# Supplementary Note: Sequential substitutions in a nanobody directed at a Liquorilactobacillus RNA-binding protein

The target was an RNA-binding protein from Liquorilactobacillus, and the sequence shown may represent one domain of it. The binder was a nanobody of 120 residues. Both chains are numbered sequentially from their first residue, not by an antibody scheme.

Target sequence: MQSEAVYQHFRSAEAPLIAEFSDLINQAADEYRPILTRFLDPRERFIIQSLLPSDSTVKFACWGVTEHAERQRGIFYPAYFVPQKSDFELALLQIHYPLKFAQLKHSQILGTILGNGLQRSVIGDIITDEQQWQVIVDQNIAVYLLDQIERIGRTKVKFEAVSLDQVLSPKIDWERLDISVLSWRLDAILAAVFHFSRKKAKELLAADKVQLNWMPLMRPDIQLKLQDILSIRGYGRFKIIETTGISKRGRIHLQVDVLRK

Starting binder sequence: QVQLVESGGGLVQPGGSLRLSCAASGFIVRFYAISWVRQAPGEGFEWVSSITYQGRTIDGDSAKGRFTTSRDDAKNTLYLQMSNLQPEDTGVYYCATDDSGSATMDYDSWGQGTQVTVSS

This is the structural model for those sequences.
């Protein structure tokens, strides 16, 4: 059983996040205008949806340029406002480098950008077609990146601002999968999606390799629901899309989207 | 190398004021969310306030109406102006940040702290 101190730690860790989003929502309502956020990860966007009931007078939209972008900027806005792409204040930077003599990695690019004094909150997705590389950033910091970064590792590079229309198609393909399970238990669904034993599912949970909606989980008996997203280190990610039926024997038929590692 | 150095703490009487400073190096404070966190004797960490890279301040319950967070981009320095201090505000005050920019208290960079003591 977790102690009160552990529970207090989780609540303390989230207090600034809840305060930030609550303040932005209130500002949009009180000032009756759009309020642009920093880049948000999927957990932060999930929390925002929890803070905004469906009948809220404040609307929320987000965009990260690519389909299924992980990092997105958001806008809280009153109903009169219609968000346009330019309202998200995003810039797309192309990374030029000698393709014949070098290969770049996502971790090298990210590490170099962070090492030049920038936080992830101003940086969107790093995009590749496995040869070319691009990064999405807050528009207001783009000029800093263009001037400051001349190397990634040992490779000489040049960043160039390009039109958002020139965005690469990311090499990430979600697979639609149909599964049949006896219950909504996490261990049962996890095992069905990745074709391993429920014992293996419990082992992954005990090893802190499983997250539900970007939160670590250790209990295999947690009941999942529609739109839940699970991330499993070493295997991939899936989202529960819909129930497609219940068999005469009571098996639950589900559609999931799976992103395999 | 990310470094954060707090200063400006001291002994004040109840109702008094202090201005804390957090000098940053190894990163650009303008592009970071940075937080003030405090620890009272024998207690856990309490989030006090934050400033986003857009310059927007977010106050915890203990700070509302009494503390003001600001920053000076030219000096790469964060400030906490504290007013109407009470004995329960006694503790070590830290500035803290992380690489993610998420507003959780999983900070990976902390200053050494500066002591604030409020006693009659």
């Amino acid at each position: 059983m977790q102690s009160e101190a552990v529970y207090q730690h989780f609540r303390s860790a989230e207090a600034p996040l809840i305060a930030e989003f609550s303040d932005l929502i209130n500002q949009a309502a009180d000032e009756y205008r759009p309020i642009l956020t920093r880049f948000l990860d999927p957990r932060e966007r999930f929390i925002i949806q929890s803070l905004l009931p469906s009948d809220s007078t404040v609307k929320f939209a987000c965009w990260g340029v690519t389909e299924h972008a992980e990092r997105q900027r958001g806008i809280f806005y009153p109903a009169y406002f219609v968000p346009q792409k330019s309202d998200f204040e995003l810039a797309l930077l192309q990374i030029h480098y000698p393709l014949k003599f070098a290969q770049l990695k996502h971790s090298q690019i990210l590490g170099t950008i962070l090492g030049n004094g920038l936080q992830r909150s101003v940086i969107g997705d790093i995009i590749t077609d496995e040869q070319q590389w691009q990064v999405i950033v807050d528009q207001n910091i783009a000029v800093y990146l263009l001037d400051q970064i001349e190397r990634i590792g040992r490779t000489k590079v040049k960043f160039e601002a390009v039109s958002l229309d020139q965005v690469l198609s990311p090499k990430i393909d979600w697979e639609r999968l149909d599964i049949s399970v006896l219950s909504w238990r996490l261990d049962a669904i996890l095992a069905a999606v990745f074709h391993f034993s429920r014992k293996k599912a419990k082992e992954l949970l005990a090893a802190d390799k499983v997250q539900l909606n970007w939160m670590p989980l250790m209990r295999p008996d947690i009941q999942l629901k529609l739109q839940d997203i699970l991330s499993i280190r070493g295997y991939g990610r899936f989202k529960i899309i819909e129930t497609t039926g219940i068999s005469k024997r009571g098996r639950i038929h589900l559609q999931v989207d799976v992103l395999r590692k | 190398q990310v470094q954060l150095v707090e200063s400006g703490g001291g002994l004040v009487q109840p109702g008094g004021s202090l201005r804390l400073s957090c000098a940053a190096s190894g990163f650009i404070v303008r592009f970071y969310a940075i937080s003030w966190v405090r620890q009272a004797p024998g207690e856990g960490f309490e989030w006090v306030s934050s400033i986003t890279y857009q310059g927007r301040t977010i106050d915890g319950d203990s700070a509302k109406g009494r503390f003001t967070t600001s920053r000076d981009d030219a000096k790469n320095t964060l400030y906490l102006q504290m007013s109407n201090l009470q004995p329960e505000d006694t503790g070590v005050y830290y500035c803290a940040t992380d690489d993610s920019g998420s507003a959780t208290m999983d900070y990976d960079s902390w200053g050494q702290g500066t002591q604030v003591t409020v006693s009659s």

The structures and the binding effects described here all came from computation; none was measured. Whether any of these designs binds in reality is unknown.

The site on the target combined several surfaces. A helical stretch offered small and apolar residues (Ala13, Pro16, Leu17, Ala19) beside acidic ones (Glu20, Asp23, Glu44). A loop running through Leu118 and Gln119 to Arg120 lay near Ile141 and Tyr144, and Arg38 and Asp138 completed the surface.

In the starting model, binder CDR1 covered the loop: Phe31 sat among target Leu118, Ile141 and Tyr144, while Tyr32 lay against Leu118 and Gln119. In CDR2, Tyr53 hydrogen-bonded to target Asp138, Arg56 reached Asp23 and Gln27, and Ile58 rested on Ala19 and Glu20. In CDR3, Asp98 and Asp99 made backbone hydrogen bonds to Gln119 and Arg120, Ser102 hydrogen-bonded to Glu44, and Ala103 and Met105 met the helical surface. This design was the first template. Each trial was compared with the template current at the time.

## 1. Trial 1: Ser100 to Leu and Ser102 to Pro

The paired substitution of Ser100 to Leu and Ser102 to Pro, both in CDR3, was likely a large setback for predicted binding, and the template was retained. In the template, Ser100 lay loosely near target Arg71, Gln119, Arg120 and Ser121, while Ser102 hydrogen-bonded to Glu44. The variant's placement on the target was not predicted with confidence, so its new contacts could not be read. One plausible factor was the loss of both hydroxyl groups, since neither Leu nor Pro has a side chain able to hydrogen-bond to Glu44. The two effects were not separated.

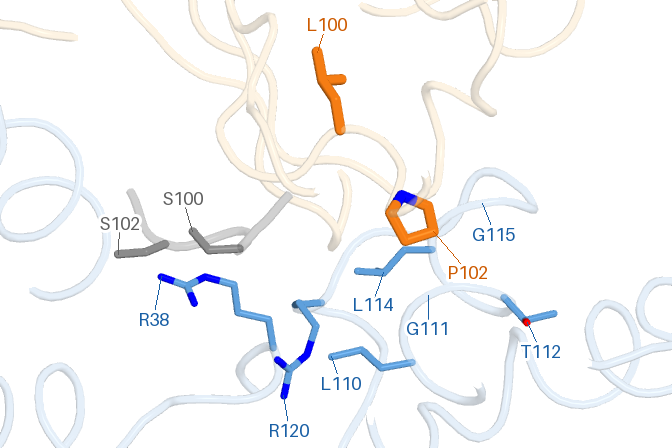
Close-up of Ser100 to Leu and Ser102 to Pro, with the variant laid onto the earlier design's pose; old side chains are gray, new ones orange, and target residues, including Arg38, Leu114 and Arg120, blue. The close-ups each come from a single predicted structure, whose polar contacts are dashed; the text goes by what most predictions agree on, which may be fewer bonds.

## 2. Trial 2: Gly101 to Phe

Taken on its own, Gly101 to Phe in CDR3 appeared to disfavor binding in the predictions, by a plain margin. The template was unchanged. Gly101 had no side chain and made only slight contact with target Arg38, Gln119 and Ser121. Phe introduced a large aromatic ring at this position, and the model gave no reliable arrangement for the resulting complex. Crowding was a reasonable inference, although the clash itself could not be observed.

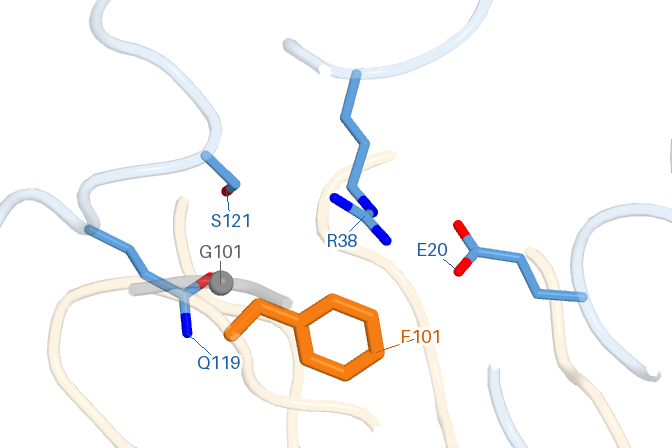
Close-up of Gly101 to Phe, with target residues Glu20, Arg38, Gln119 and Ser121.

## 3. Trial 3: Ile28 to Leu and Thr104 to Ile

Predicted annotation for Ile28 to Leu combined with Thr104 to Ile: affinity-reducing, by a plain margin. Neither substitution was carried forward. Ile28, in CDR1, had rested on target Tyr144, and Thr104, in CDR3, had made marginal contact with Ala13 and Leu17. Leu is close to Ile in size and polarity, and Ile at position 104 faced partly apolar neighbors, so simple chemistry did not account for the loss. The variant's binding pose was uncertain, and the contacts left the result unexplained.

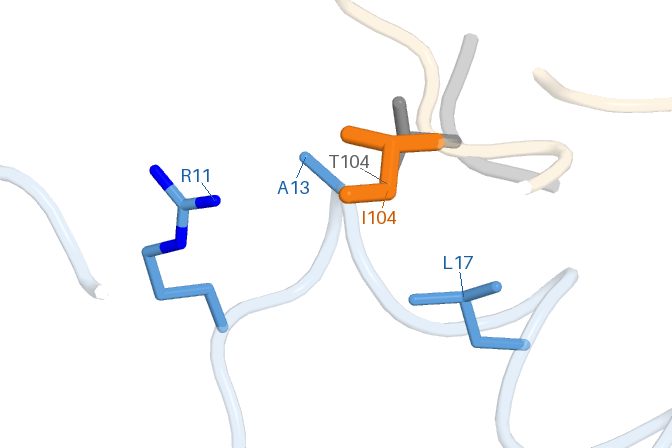
Close-up of Thr104 to Ile, with target residues Arg11, Ala13 and Leu17.

## 4. Trial 4: Thr57 to Val and Asp99 to Tyr

The combination of Thr57 to Val in CDR2 and Asp99 to Tyr in CDR3 was likely a setback, and a large one by prediction. The template stood. Thr57 had only grazed target Asp23, whereas Asp99 had shared a backbone-to-backbone hydrogen bond with Arg120. No dependable pose was obtained for the variant. The much bulkier Tyr may have disturbed the close approach of the two backbones, but the pair was tested only together and the blame could not be assigned.

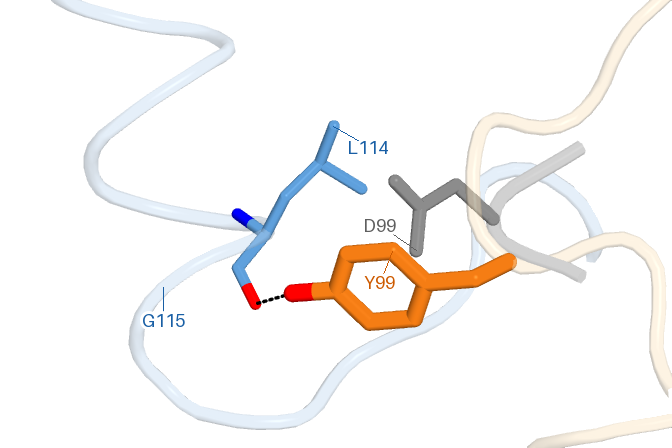
Close-up of Asp99 to Tyr, with target residues Leu114 and Gly115.

## 5. Trial 5: Ile58 to Lys

Taken on its own, Ile58 to Lys in CDR2 appeared to disfavor binding strongly in the predictions, and the template was kept. Ile58 had lain against target Ala19 and Glu20. Lys could in principle have paired with the acidic Glu20, yet the model did not settle on a trustworthy complex. The likely cost was the replacement of an apolar side chain by a charged one beside Ala19.

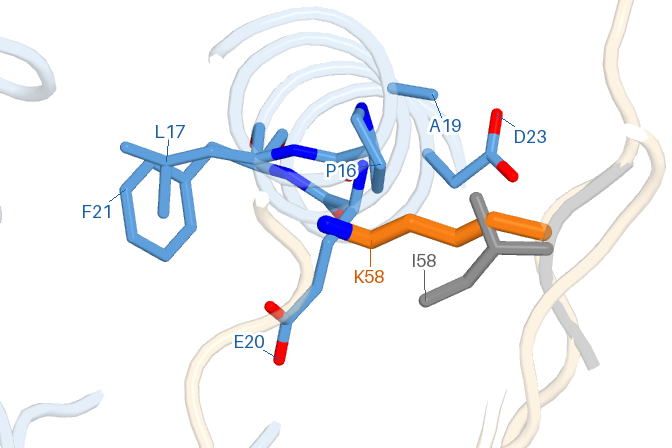
Close-up of Ile58 to Lys, with the variant laid onto the earlier design's pose and target residues including Pro16, Ala19, Glu20 and Asp23.

## 6. Trial 6: Phe31 to His and Gly101 to Gln

Predicted annotation for Phe31 to His combined with Gly101 to Gln: affinity-reducing, by a large margin. The template was not altered. Phe31, in CDR1, had filled a largely hydrophobic patch formed by target Leu118, Ile141 and Tyr144, while Gly101 had made little contact. The variant had no well-defined predicted pose. His is more polar than Phe and would be expected to suit that patch less well, though the added side chain at position 101 may have contributed equally.

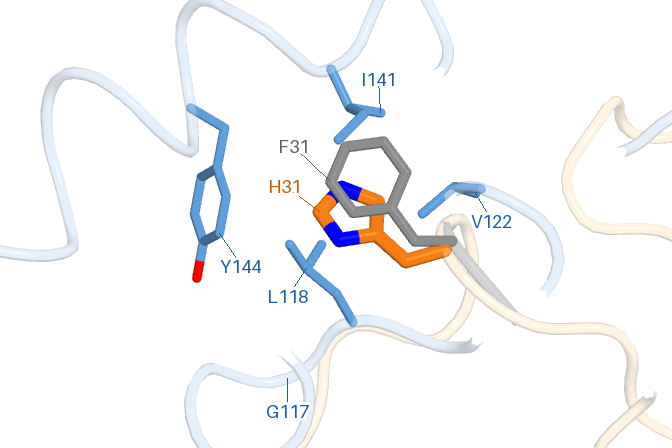
Close-up of Phe31 to His, with the variant laid onto the earlier design's pose and target residues including Leu118, Val122, Ile141 and Tyr144.

## 7. Trial 7: Tyr32 to Trp and Ser102 to Thr

The pair Tyr32 to Trp in CDR1 and Ser102 to Thr in CDR3 was likely an improvement, of plain size by prediction, and both substitutions entered the template. Tyr32 had rested on target Leu118 and Gln119. Trp32 kept those contacts and added a side-chain hydrogen bond to the backbone of Gly117. At position 102, the hydrogen bond from Ser to Glu44 gave way to packing of Thr against the same residue. The larger aromatic surface of Trp offered a plausible reason for the gain, but the contribution of Thr102 was not isolated.

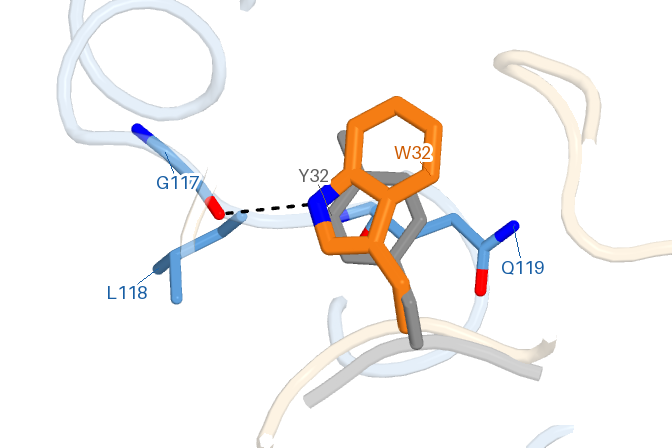
Close-up of Tyr32 to Trp, with target residues Gly117, Leu118 and Gln119.

## 8. Trial 8: Thr102 to Ser and Tyr107 to Met

Taken together, Thr102 to Ser, which restored the original residue, and Tyr107 to Met appeared to disfavor binding in the predictions, by a plain margin. The template kept Thr102 and Tyr107. Ser102 regained its hydrogen bond to target Glu44, while Met107 lost the slight contact that Tyr107 had made with Pro16. Elsewhere in CDR3, backbone hydrogen bonds from Ser100 to Ser121 and from Ala103 to Leu17 disappeared, as did the packing of Ala103 on Leu17. These losses were consistent with a less well-seated loop, but did not show which substitution caused them.

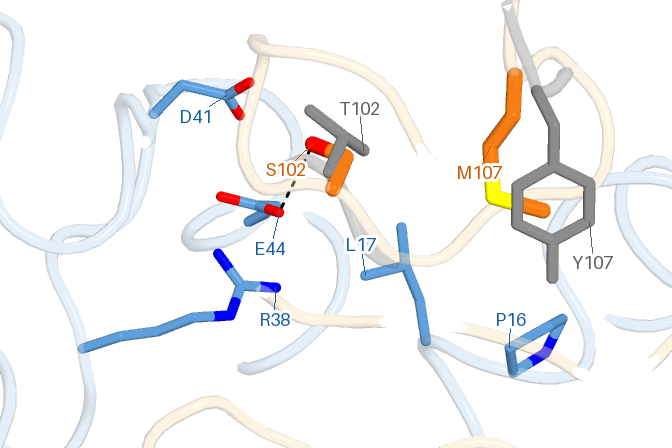
Close-up of Thr102 to Ser and Tyr107 to Met, with target residues Pro16, Leu17, Arg38, Asp41 and Glu44.

## 9. Trial 9: Phe31 to Ile and Asp98 to Asn

Predicted annotation for Phe31 to Ile combined with Asp98 to Asn: affinity-enhancing, by a large margin. Both substitutions joined the template. Ile31 gave up the contacts of Phe31 with target Leu118, Ile141 and Tyr144 and kept only light ones near Gln119 and Ser121. Asn98 preserved the backbone hydrogen bond to Gln119 while removing a negative charge. In CDR2, Arg56 gained a salt bridge with Asp23 but lost its packing on Leu24, Thr52 reached Glu20, and Gln54 reached Leu24. In CDR1, Ile28 lost its contacts with Gly117. With gains and losses so mixed, the contacts did not clearly explain so large an effect.

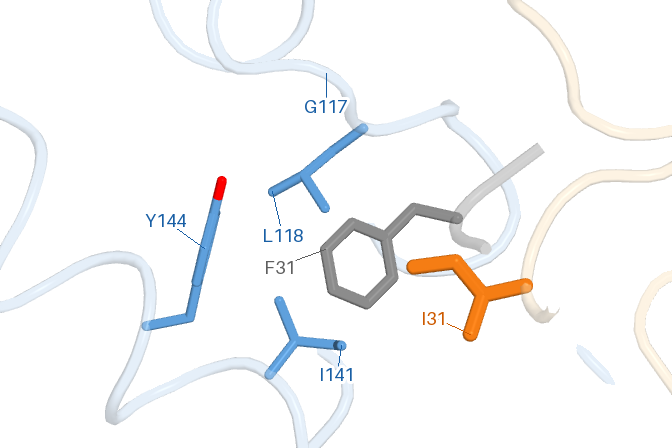
Close-up of Phe31 to Ile, with target residues Gly117, Leu118, Ile141 and Tyr144.

## 10. Trial 10: Ala103 to Leu

Ala103 to Leu in CDR3 was likely an improvement, of plain size by prediction, and Leu103 was carried forward. Ala103 had touched target Pro16; Leu103 kept that contact and extended to Glu20. The longer apolar side chain probably covered more of the helical surface. Other contacts also appeared: a backbone hydrogen bond between Ile28 and Gly117, a hydrogen bond from Thr102 to Glu44, and packing of Met105 on Pro16.

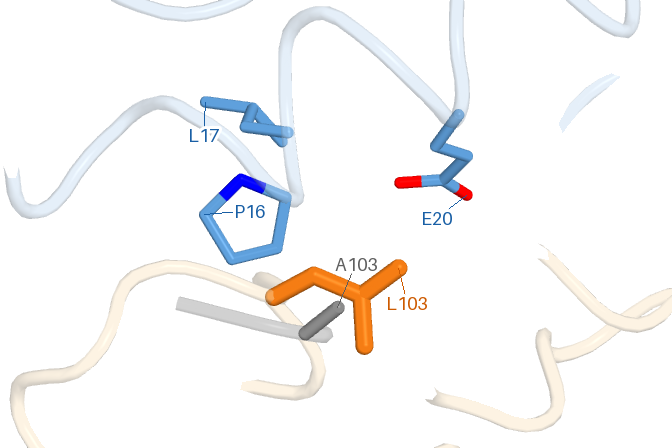
Close-up of Ala103 to Leu, with target residues Pro16, Leu17 and Glu20.

## 11. Trial 11: Leu103 to Trp

Taken on its own, Leu103 to Trp appeared to disfavor binding strongly in the predictions, and Leu103 remained in the template. Leu103 had been in contact with target Pro16 and Glu20. With Trp in its place, the complex could not be modelled with confidence. Trp is considerably larger than Leu, and the space beside the helix was probably too small for it.

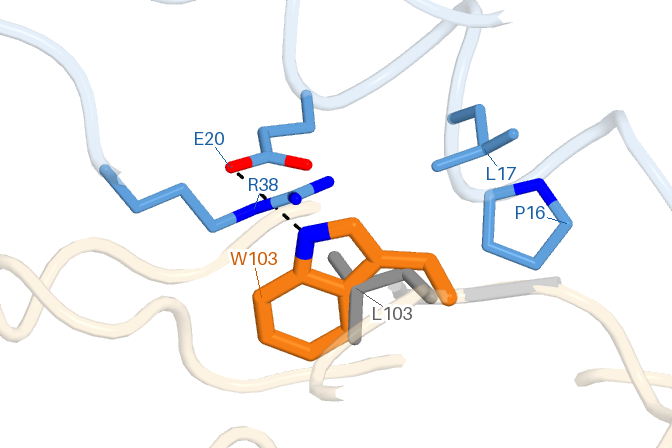
Close-up of Leu103 to Trp, with target residues Pro16, Leu17, Glu20 and Arg38.

## 12. Trial 12: Gly101 to Glu

Predicted annotation for Gly101 to Glu: affinity-reducing, by a large margin. Gly101 was retained. The new side chain came only marginally near target Asp41, another acidic residue, and so found no favorable partner. Meanwhile Trp32 lost its packing on Gly117, and Asp99 lost its backbone hydrogen bond with Arg120. Because the uncharged Phe had also fared worse here, the presence of any sizable side chain was a more general explanation than charge alone.

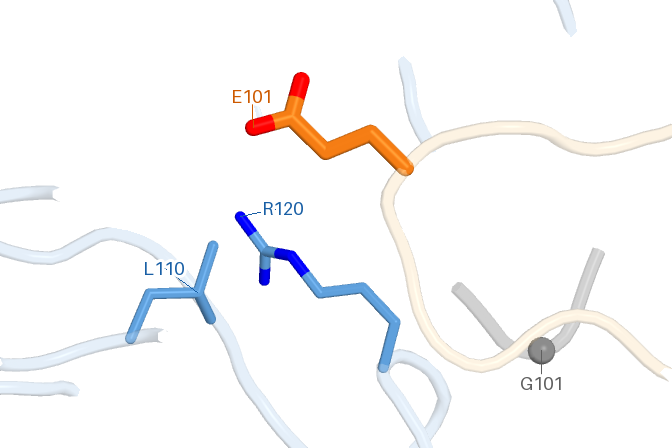
Close-up of Gly101 to Glu, with the old binder laid onto the new pose and target residues Leu110 and Arg120.

## 13. Trial 13: Ser50 to Leu and Asp99 to Glu

The pair Ser50 to Leu in CDR2 and Asp99 to Glu in CDR3 was likely a setback, of plain size by prediction, and the template was unchanged. Leu50 gained packing on target Pro16, and Glu99 retained both the contact with Leu114 and the backbone hydrogen bond with Arg120. The changes lay elsewhere: Tyr53 exchanged its contacts with Val122 and Asp138 for hydrogen bonds to Arg73 and the backbone of Arg38, and Gln54 left Leu24. Leu103 even gained a backbone hydrogen bond with Leu17. The displacement of Tyr53 may have mattered, but the contacts did not settle the cause.

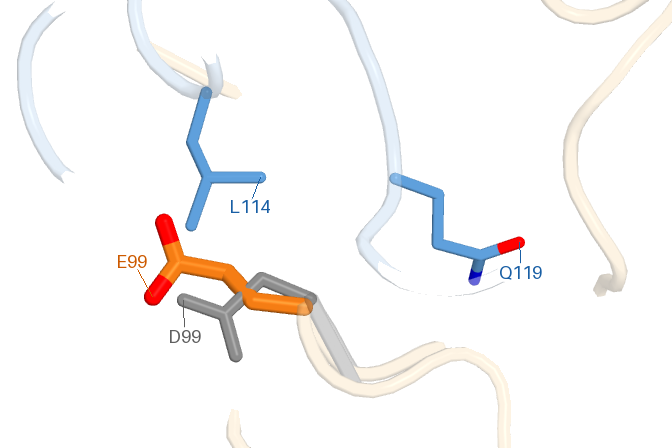
Close-up of Asp99 to Glu, with target residues Leu114 and Gln119.

## 14. Trial 14: Ile31 to Phe

Taken on its own, Ile31 to Phe, which restored the original CDR1 residue, appeared to favor binding in the predictions, by a plain margin. Phe31 entered the template. Where Ile31 had made only light contacts, Phe31 again packed against target Leu118, Ile141 and Tyr144, a hydrophobic and partly aromatic patch suited to its ring. Ile28 and Tyr53 gained packing on Gly117 and Asp138, and Gln54 gained a hydrogen bond to the backbone of Arg38. The salt bridge between Arg56 and Asp23 was lost, as was the packing of Trp32 on Gly117. The result also suggested that Asn98, rather than Ile31, had supplied the earlier joint gain, although Asn98 was never tested alone.

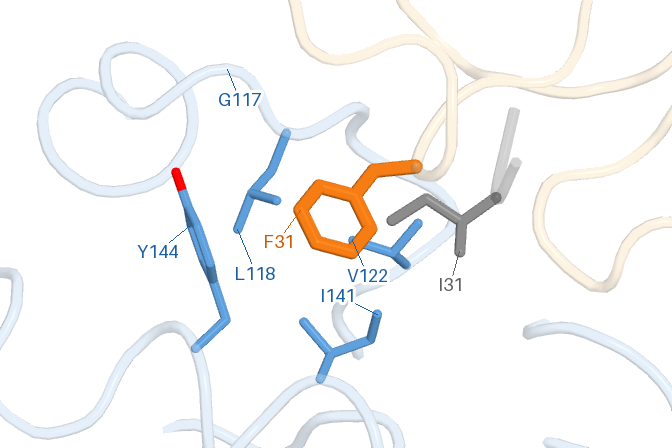
Close-up of Ile31 to Phe, with target residues including Gly117, Leu118, Ile141 and Tyr144.

## Final design

The template after trial 14 was the best design overall and was predicted to bind far better than the starting one. It differed from the start at four positions: Trp32, Asn98, Thr102 and Leu103.

Final binder sequence: QVQLVESGGGLVQPGGSLRLSCAASGFIVRFWAISWVRQAPGEGFEWVSSITYQGRTIDGDSAKGRFTTSRDDAKNTLYLQMSNLQPEDTGVYYCATNDSGTLTMDYDSWGQGTQVTVSS

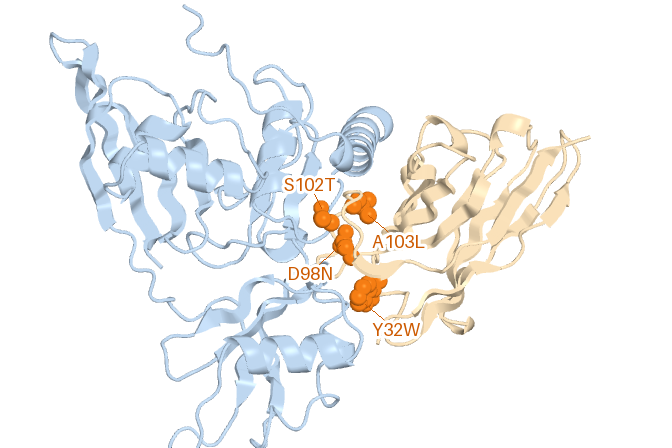
The whole final complex, with the target in pale blue, the binder in pale orange, and the side chains that differ from the start shown as orange spheres.

## What this target wants from a binder

The predictions favored an aromatic CDR1 against the target loop. Phe31 suited the patch formed by Leu118, Ile141 and Tyr144 better than Ile, and His lost in a paired test. Trp32 was favored over Tyr, with the caveat that it arrived together with Thr102.

In CDR2, they favored an apolar residue at position 58, where Ile met Ala19 and Glu20 and Lys was strongly disfavored. Tyr53, never itself substituted, joined Arg38, Val122 and Asp138 in the final model.

CDR3 called for closer control of size. At position 103, Leu was favored over Ala, but Trp was far too much. Gly101 was best left without a side chain: Phe and Glu each lost alone, and Gln lost in a pair. A small hydroxyl residue at position 102 suited Glu44, with Thr tentatively ahead of Ser; Pro lost in a pair. Asn98 was probably helpful, and Asp99 was best kept, since Tyr and Glu both lost, each alongside another substitution.

Overall, the predictions favored aromatic cover over the loop, a medium-sized apolar side chain against the helix, and a CDR3 compact enough to keep its backbone hydrogen bonds with Gln119, Arg120 and Ser121. They advised against bulk at positions 101 and 103 and against a positive charge at position 58.